# Tuning a nanobody against RsfS

The target is ribosomal silencing factor RsfS from unclassified Gammaproteobacteria.

Target sequence: MNKKLNNLIKKNLEEVKAIDTKILDLSKIDAFTEQLIVTTGTSKPHISAISKKITEELKKNKIKVYGFEGRGSKDWVLIDLGEVVLNIMSSSARELYDLESLWDPNL

Starting nanobody, numbered sequentially along the chain: QVQLVESGGGLVQAGGSLRLSCAASGNLPRAYTMGWYRQTPGSQRELVATIRNLFGVFAGNTNYVDSVKGRFTISGDNAKNTVYLQMSSLKPEDTAVYYCNLEPLLPSPSYEYDYWGQGTQVTVSS

Folding the sequences together gives this model.
């Protein structure tokens, strides 16, 4: 688990006021990533601001982005960093797709 | 890029069964819908069945056109990135070219449009 990457993401999500950040540790199962992060933006501009802040900081720190899906979406932006997959979602999309139930073994 | 390879079509008598497969390969999006459309000459492609894939897992949210409900089942194999269409109680009106489709759920420059297989013929004789 890359603690520096986690701390960078957590810090910048707090700075842009992302809401209800949840981190699912998948490192003990054979999954597509080590951590699945789900957080909430309140509007299309807020989701865009969160995603922009994160990608700018990743670039400054020369962190490889393996995938980016949903640019400009009002509902869901996905940033794949390999060890971490970050999901920036509206509250409605978060309920609809319910990523937390798919991979949280304690639910 | 994404490639889709269908198989399993053929000739079958009414009341019979067939299983179609579609294997997806290449640089797949993390969130997408896979499924089957069918087409007869002179008509537009018709949705048959879809299944959602999130992060390599085919989980829930299956959709079926009314005419196949109870007869067709869509499912997926996560390890092979493959969807199956189990077709039972086949009728002559199910005769068509069946196309595998992969539609990205999220807009992206890397995944600007749907991906389609080349099609597999299913012919149901009476």
């Amino acid at each position: 688990m890359n603690k520096k990457l986690n701390n960078l993401i957590k810090k910048n999500l707090e700075e842009v006021k992302a809401i209800d950040t949840k981190i699912l540790d998948l490192s003990k199962i054979d999954a597509f990533t080590e951590q699945l992060i789900v957080t909430t933006g309140t509007s299309k501009p807020h989701i865009s601001a969160i995603s922009k802040k994160i990608t700018e900081e990743l670039k400054k720190n020369k962190i490889k982005v393996y995938g980016f899906e949903g640019r400009g979406s009002k509902d869901w932006v996905l940033i794949d960093l390999g060890e971490v997959v970050l999901n920036i979602m509206s509250s409605s999309a978060r309920e609809l797709y319910d990523l937390e139930s798919l991979w949280d073994p304690n639910l | 890029q994404v490639q889709l390879v269908e198989s399993g079509g053929g000739l079958v008598q009414a009341g019979g069964s067939l299983r179609l497969s579609c294997a997806a390969s290449g640089n797949l999006p993390r969130a997408y819908t896979m499924g089957w459309y069918r087409q007869t000459p002179g008509s537009q492609r018709e949705l048959v069945a879809t299944i959602r894939n999130l992060f390599g897992v085919f989980a829930g949210n299956t959709n079926y056109v009314d005419s196949v409900k109870g007869r067709f089942t869509i499912s997926g194999d996560n390890a092979k990135n493959t969807v199956y269409l189990q077709m039972s109680s086949l009728k002559p009106e199910d005769t068509a070219v069946y196309y595998c489709n992969l539609e990205p759920l999220l807009p992206s420059p890397s995944y600007e449009y749907d991906y389609w297989g080349q099609g597999t013929q299913v012919t149901v004789s009476s």

Every structure and binding outcome here comes from computation rather than from experiment.

## F55Y

The replacement F55Y, in the nanobody's CDR2 loop, is predicted to stabilize the complex. F55 sits in a hydrophobic patch made of the target's F32, W76, L78, V85, L99 and W103. Tyrosine keeps most of these neighbours, trades W76 and L78 for L36 and N87, and hydrogen-bonds to N87.

The gain plausibly comes from keeping an aromatic ring while reaching a polar partner. This mutant becomes the reference, the best design so far, on which further replacements are made and judged.

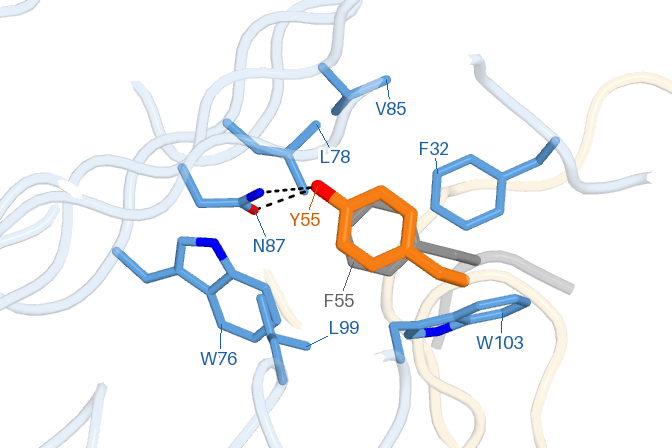
F55Y, with the old side chain in gray, the new one in orange, and target residues including F32, N87 and W103 in blue. These views use one predicted model apiece and draw its polar contacts as dashes; the text goes by what most predictions agree on, which may be fewer bonds.

## A31K+S108Q

With A31K in CDR1 and S108Q in CDR3, computed binding goes down sharply. In the reference, A31 rests on target W76, while S108 touches target E69 and hydrogen-bonds to the backbone of target F68.

The mutant cannot be placed reliably, so its contacts are unknown. A long, charged lysine may fit badly where alanine sat, but the two effects cannot be separated. Neither replacement is kept.

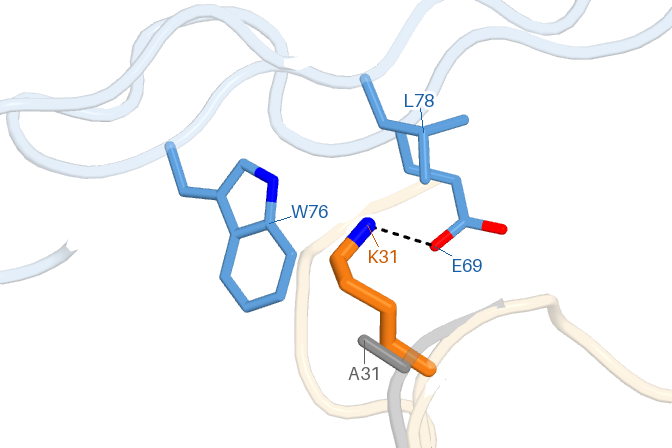
A31K beside target E69, W76 and L78.

## Y55R

Y55R makes a far poorer predicted binder. The nanobody adopts a different pose, in which arginine touches target F32 and hydrogen-bonds to its backbone but loses tyrosine's other partners. A flexible, charged side chain seems a bad substitute for a ring in this mostly nonpolar patch, and Y55 stays.

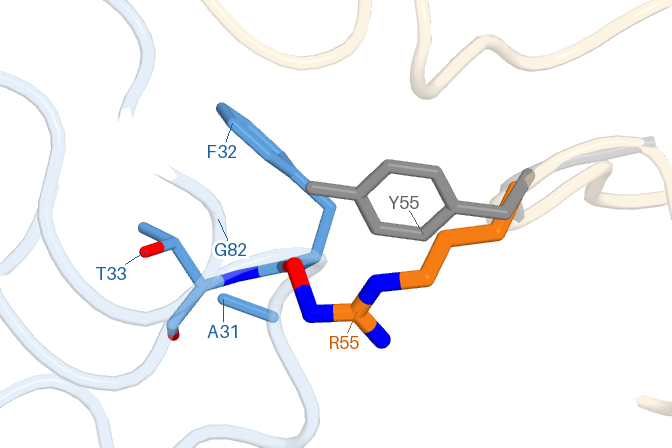
Y55R near target A31, F32, T33 and G82, with the old binder laid onto the new pose.

## L106H

The CDR3 mutant L106H scores far below the reference. Leucine lies against the target's E69, G70, W76 and L78, whereas histidine keeps only G70 and W76. Next door, the binder's P107 and S108 lose their hydrogen bonds to the target backbone at G70 and F68. The polar ring appears to unsettle this stretch of the loop, and it is dropped.

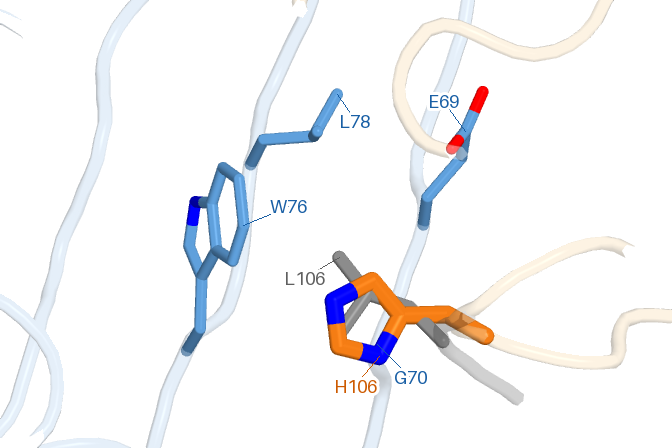
L106H with target E69, G70, W76 and L78.

## V57R

Back in CDR2, the V57R mutant is predicted to bind more tightly. Arginine preserves valine's contacts with target L102 and W103 and adds a hydrogen bond to the L102 backbone. The backbone of binder L54 also gains a hydrogen bond to target W103.

Arginine probably suits this helical surface because its hydrocarbon stem can pack while its tip reaches a carbonyl. The reference now carries F55Y+V57R.

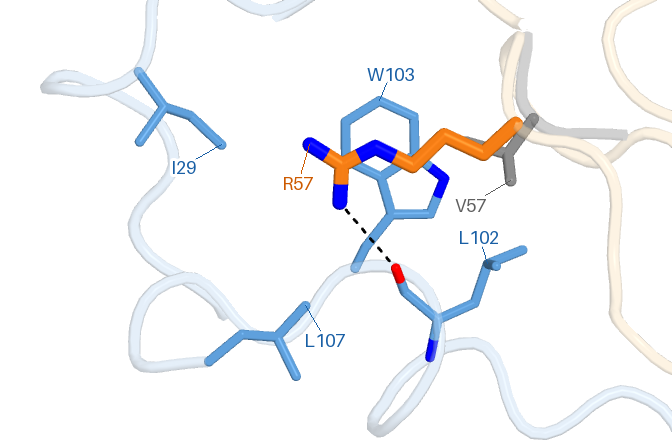
V57R next to target I29, L102, W103 and L107.

## P109E

P109E, in CDR3, leaves computed binding about the same. Neither proline nor glutamate makes lasting contact with the target, which may be why such a large chemical change matters so little. The reference keeps P109.

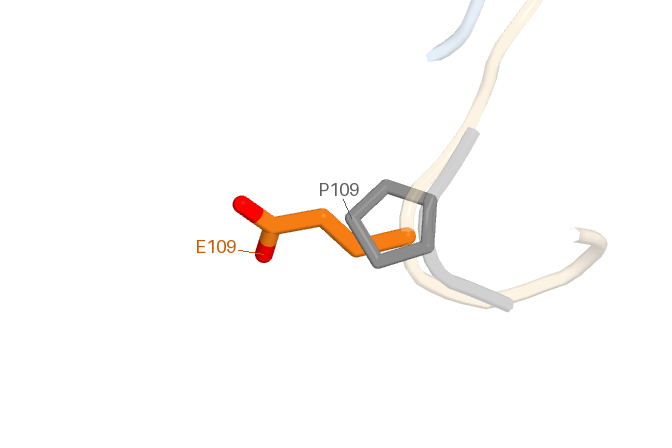
P109E, with no target residue close enough to draw.

## L106H in the F55Y+V57R background

Made on the updated reference, L106H is predicted to destabilize the complex, though by less than before. This time histidine holds on to target E69 as well as G70 and W76, but it still misses L78, and binder P107 again loses its backbone hydrogen bond to target G70. These recurring losses suggest that leucine both packs well and positions its neighbour. It stays.

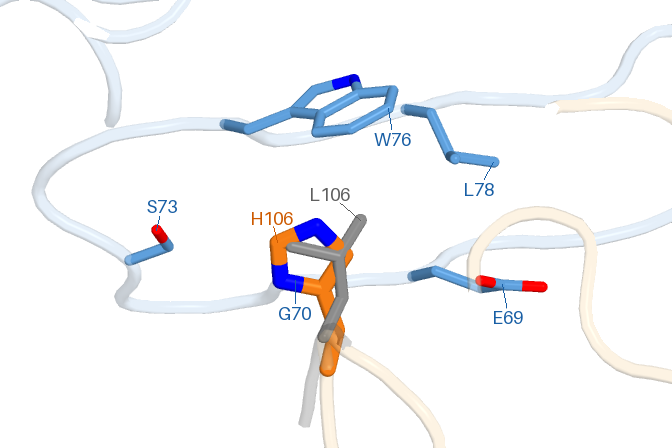
L106H among target E69, G70, S73, W76 and L78.

## Y55H

Computed binding drops steeply with Y55H, and the mutant is set aside. No dependable pose emerges, so there are no new contacts to inspect. Histidine is aromatic and can form hydrogen bonds, but it may be too small and polar to cover target F32, V85, L99 and W103 while reaching N87 as tyrosine does.

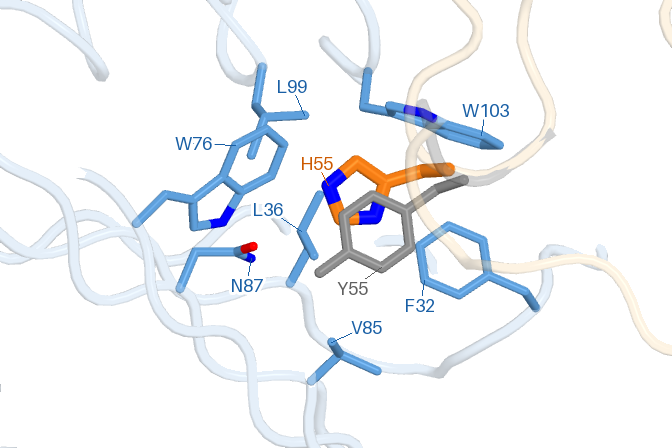
Y55H laid onto the earlier design's pose, with target residues including F32, V85, N87 and W103.

## A31V+R52V

Pairing A31V in CDR1 with R52V in CDR2 gives a better predicted binder. V31 keeps alanine's contact with target W76 and extends to L78. V52 leans on target Y97, as arginine did. In the nanobody's framework, N61 gains a hydrogen bond to the backbone of target L96.

Compact hydrophobic side chains seem well matched to these nonpolar partners, although neither replacement can be credited alone. Both join the reference.

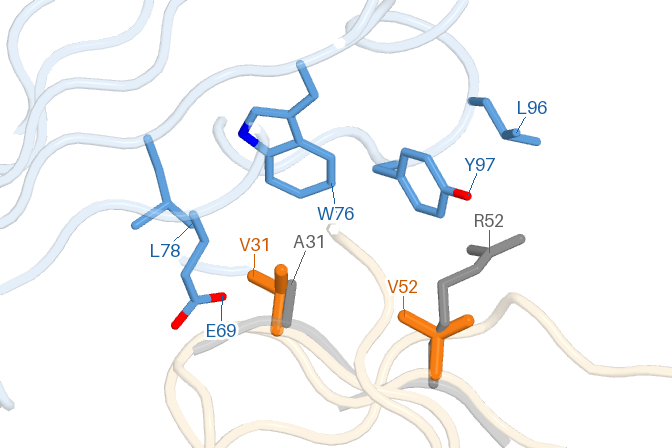
A31V+R52V with target E69, W76, L78, L96 and Y97.

## Y55P

The Y55P mutant is predicted to bind much more weakly. Proline touches target F32, W76 and L99, and its backbone hydrogen-bonds to W103. However, tyrosine's bond to target N87 is gone, along with its packing against L36, V85 and L78, which it also reaches in this reference.

Binder V31 gains a backbone hydrogen bond to target E69 but loses L78, and binder V52 leaves target Y97. Proline is probably too small to fill the patch, so tyrosine remains.

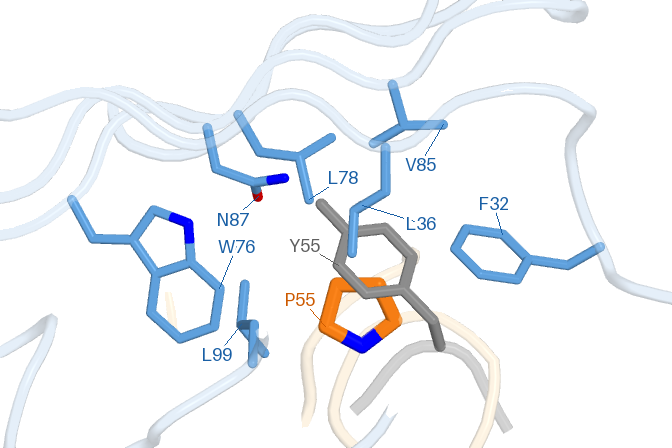
Y55P amid target residues including F32, W76, N87 and L99.

## L106P

L106P scores below the reference. Proline retains target E69, G70 and W76 but falls short of L78. Its binder neighbours loosen too, with L105 coming off target W76 and P107 no longer packing against target G70. Shorter reach and a stiffer backbone could both contribute, and the replacement is discarded.

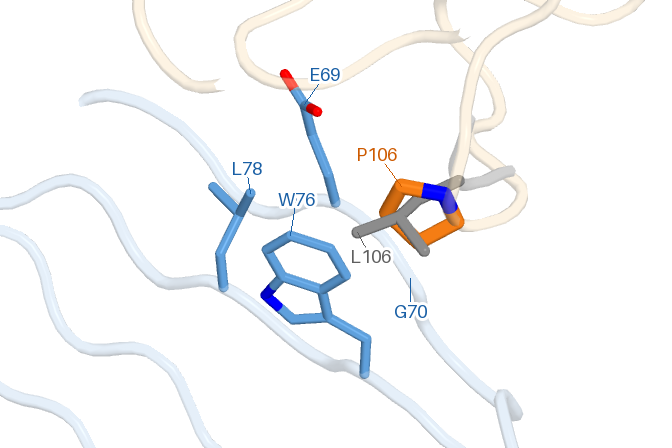
L106P facing target E69, G70, W76 and L78.

## L54V+L106F

Together, L54V in CDR2 and L106F in CDR3 are predicted to destabilize the complex greatly. V54 keeps target W76, L99 and L102 and the backbone bond to W103, but loses Y97. F106, despite its size, loses target L78. Binder V31, Y55 and L105 also give up some packing.

Hydrophobicity alone seems insufficient without a matching shape, though either replacement could be responsible. Both leucines stay.

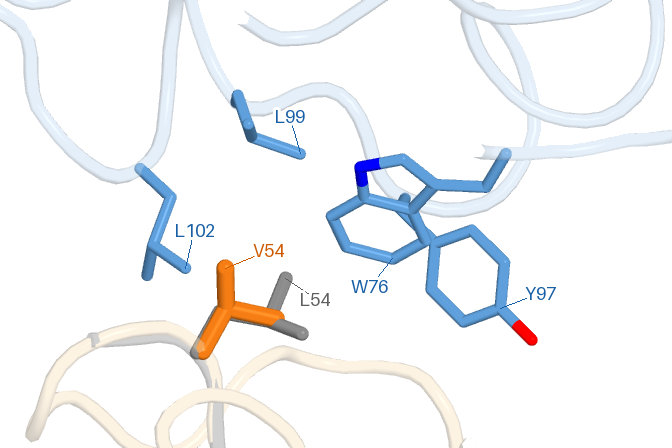
L54V with target W76, Y97, L99 and L102.

## P29G

The CDR1 mutant P29G scores about level with the reference. Proline only grazes target E69, and glycine has no persistent contact. Binder R30 rearranges, exchanging its backbone hydrogen bond to target E69 for a salt bridge and adding a hydrogen bond to the backbone of target Y66. The gains and losses may cancel, and P29 is retained.

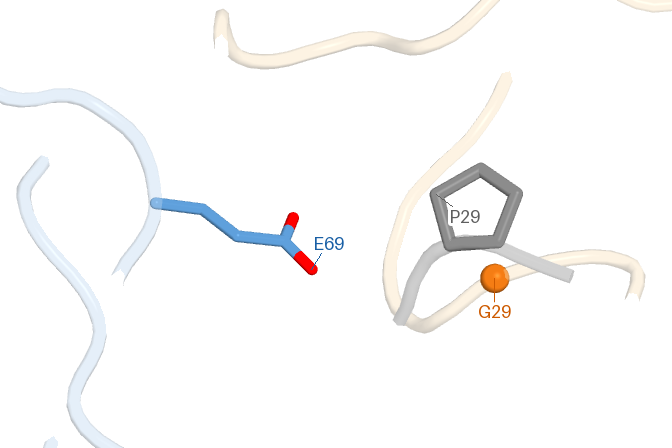
P29G near target E69.

## V31F

V31F sends computed binding far down. Phenylalanine touches target W76 and L78 just as valine does, so its own contacts do not explain the drop. Nearby, binder R30 loses its packing and backbone hydrogen bond with target E69, forming a salt bridge instead, and binder L105 loses target W76. The large ring may crowd its neighbours. The reference keeps valine.

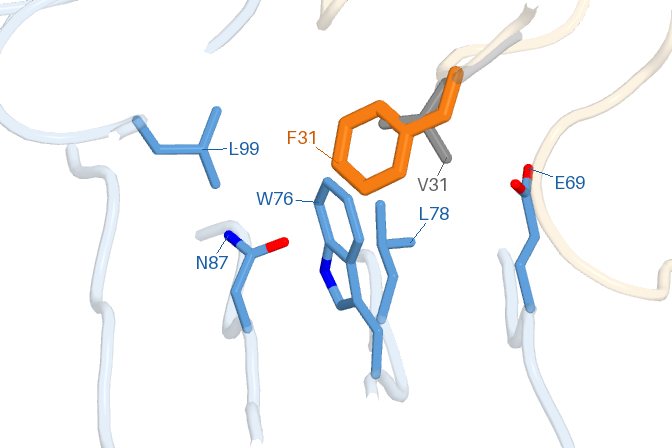
V31F alongside target E69, W76, L78, N87 and L99.

## V31H

V31H yields a much poorer predicted binder. Histidine also keeps target W76 and L78, and again binder R30 loses its backbone bond to target E69 while binder L105 leaves W76. Binder L106 slips off target G70 as well. Similar losses with a polar ring and a nonpolar one point to bulk as the likely problem, and V31 stays.

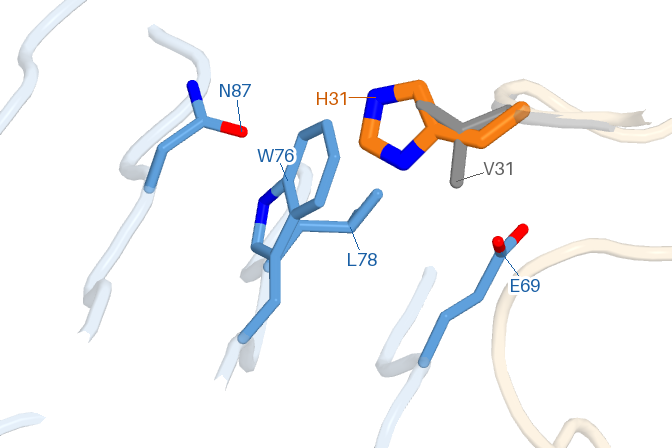
V31H beside target E69, W76, L78 and N87.

## S108F

Predicted binding is essentially unchanged by S108F in CDR3. In the current reference, serine simply rests against target E69, without its earlier hydrogen bond. Phenylalanine finds no stable partner, while binder N61 picks up a contact with target Y97. The side chain at 108 seems to contribute little, and the replacement is not adopted.

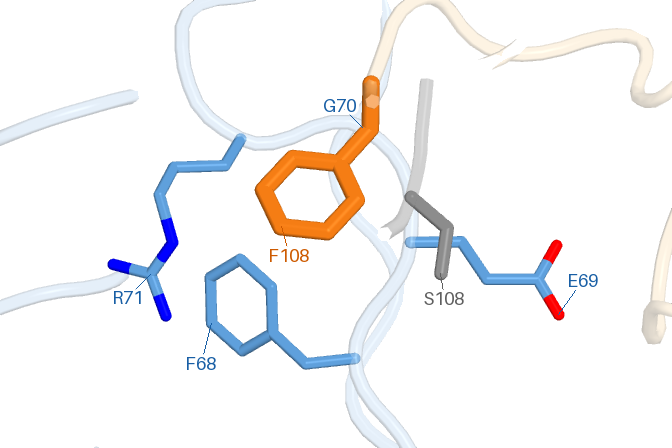
S108F with target F68, E69, G70 and R71.

## S108Y

S108Y scores about the same as the reference. Tyrosine touches target E69 as serine does, and binder N61 again reaches target Y97. A large ring apparently fits here without offering any advantage, so serine stays.

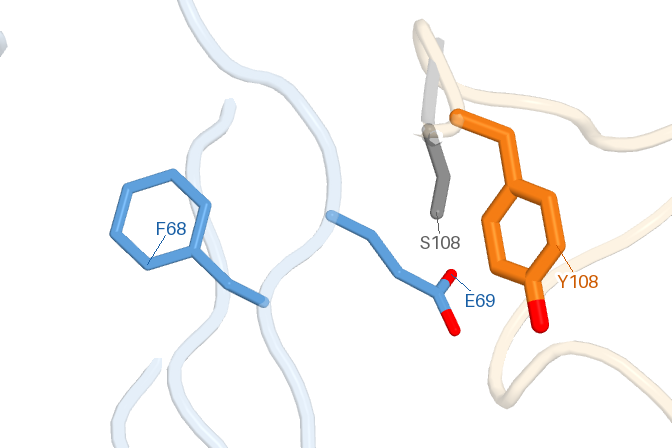
S108Y near target F68 and E69.

## A31V+R52V+F55Y+V57R

The best design overall carries A31V+R52V+F55Y+V57R. It is predicted to bind far more tightly than the starting nanobody, and its interface is modelled with confidence.

Its sequence: QVQLVESGGGLVQAGGSLRLSCAASGNLPRVYTMGWYRQTPGSQRELVATIVNLYGRFAGNTNYVDSVKGRFTISGDNAKNTVYLQMSSLKPEDTAVYYCNLEPLLPSPSYEYDYWGQGTQVTVSS

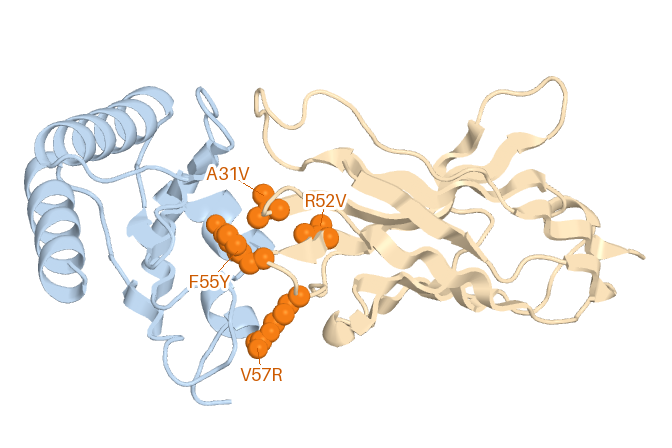
The whole complex, with the target in pale blue, the binder in pale orange and the side chains of A31V+R52V+F55Y+V57R as orange spheres.

## What RsfS wants from a binder

The predictions favor well-fitted hydrophobic side chains across the target's W76, L78, Y97, L99 and W103, supported by hydrogen bonds. In CDR2, they prefer tyrosine at binder position 55, where it covers the nonpolar patch and bonds to target N87, and arginine at 57, which reaches the target backbone. Binder L54 and V52 complete this surface, although neither position is varied alone.

In CDR3, leucine is favored at 106, where every alternative tried loses target L78. In CDR1, position 31 appears to need something small and nonpolar, with valine scoring well in combination with V52. Binder R30's salt bridge to target D80 and binder P107's backbone bond to target G70 look worth preserving.

The predictions argue against arginine, histidine or proline at binder position 55, aromatic rings at 31, and histidine or proline at 106, as well as the pairs A31K+S108Q and L54V+L106F. The single replacements tried at the peripheral positions 29, 108 and 109 make little difference to computed binding.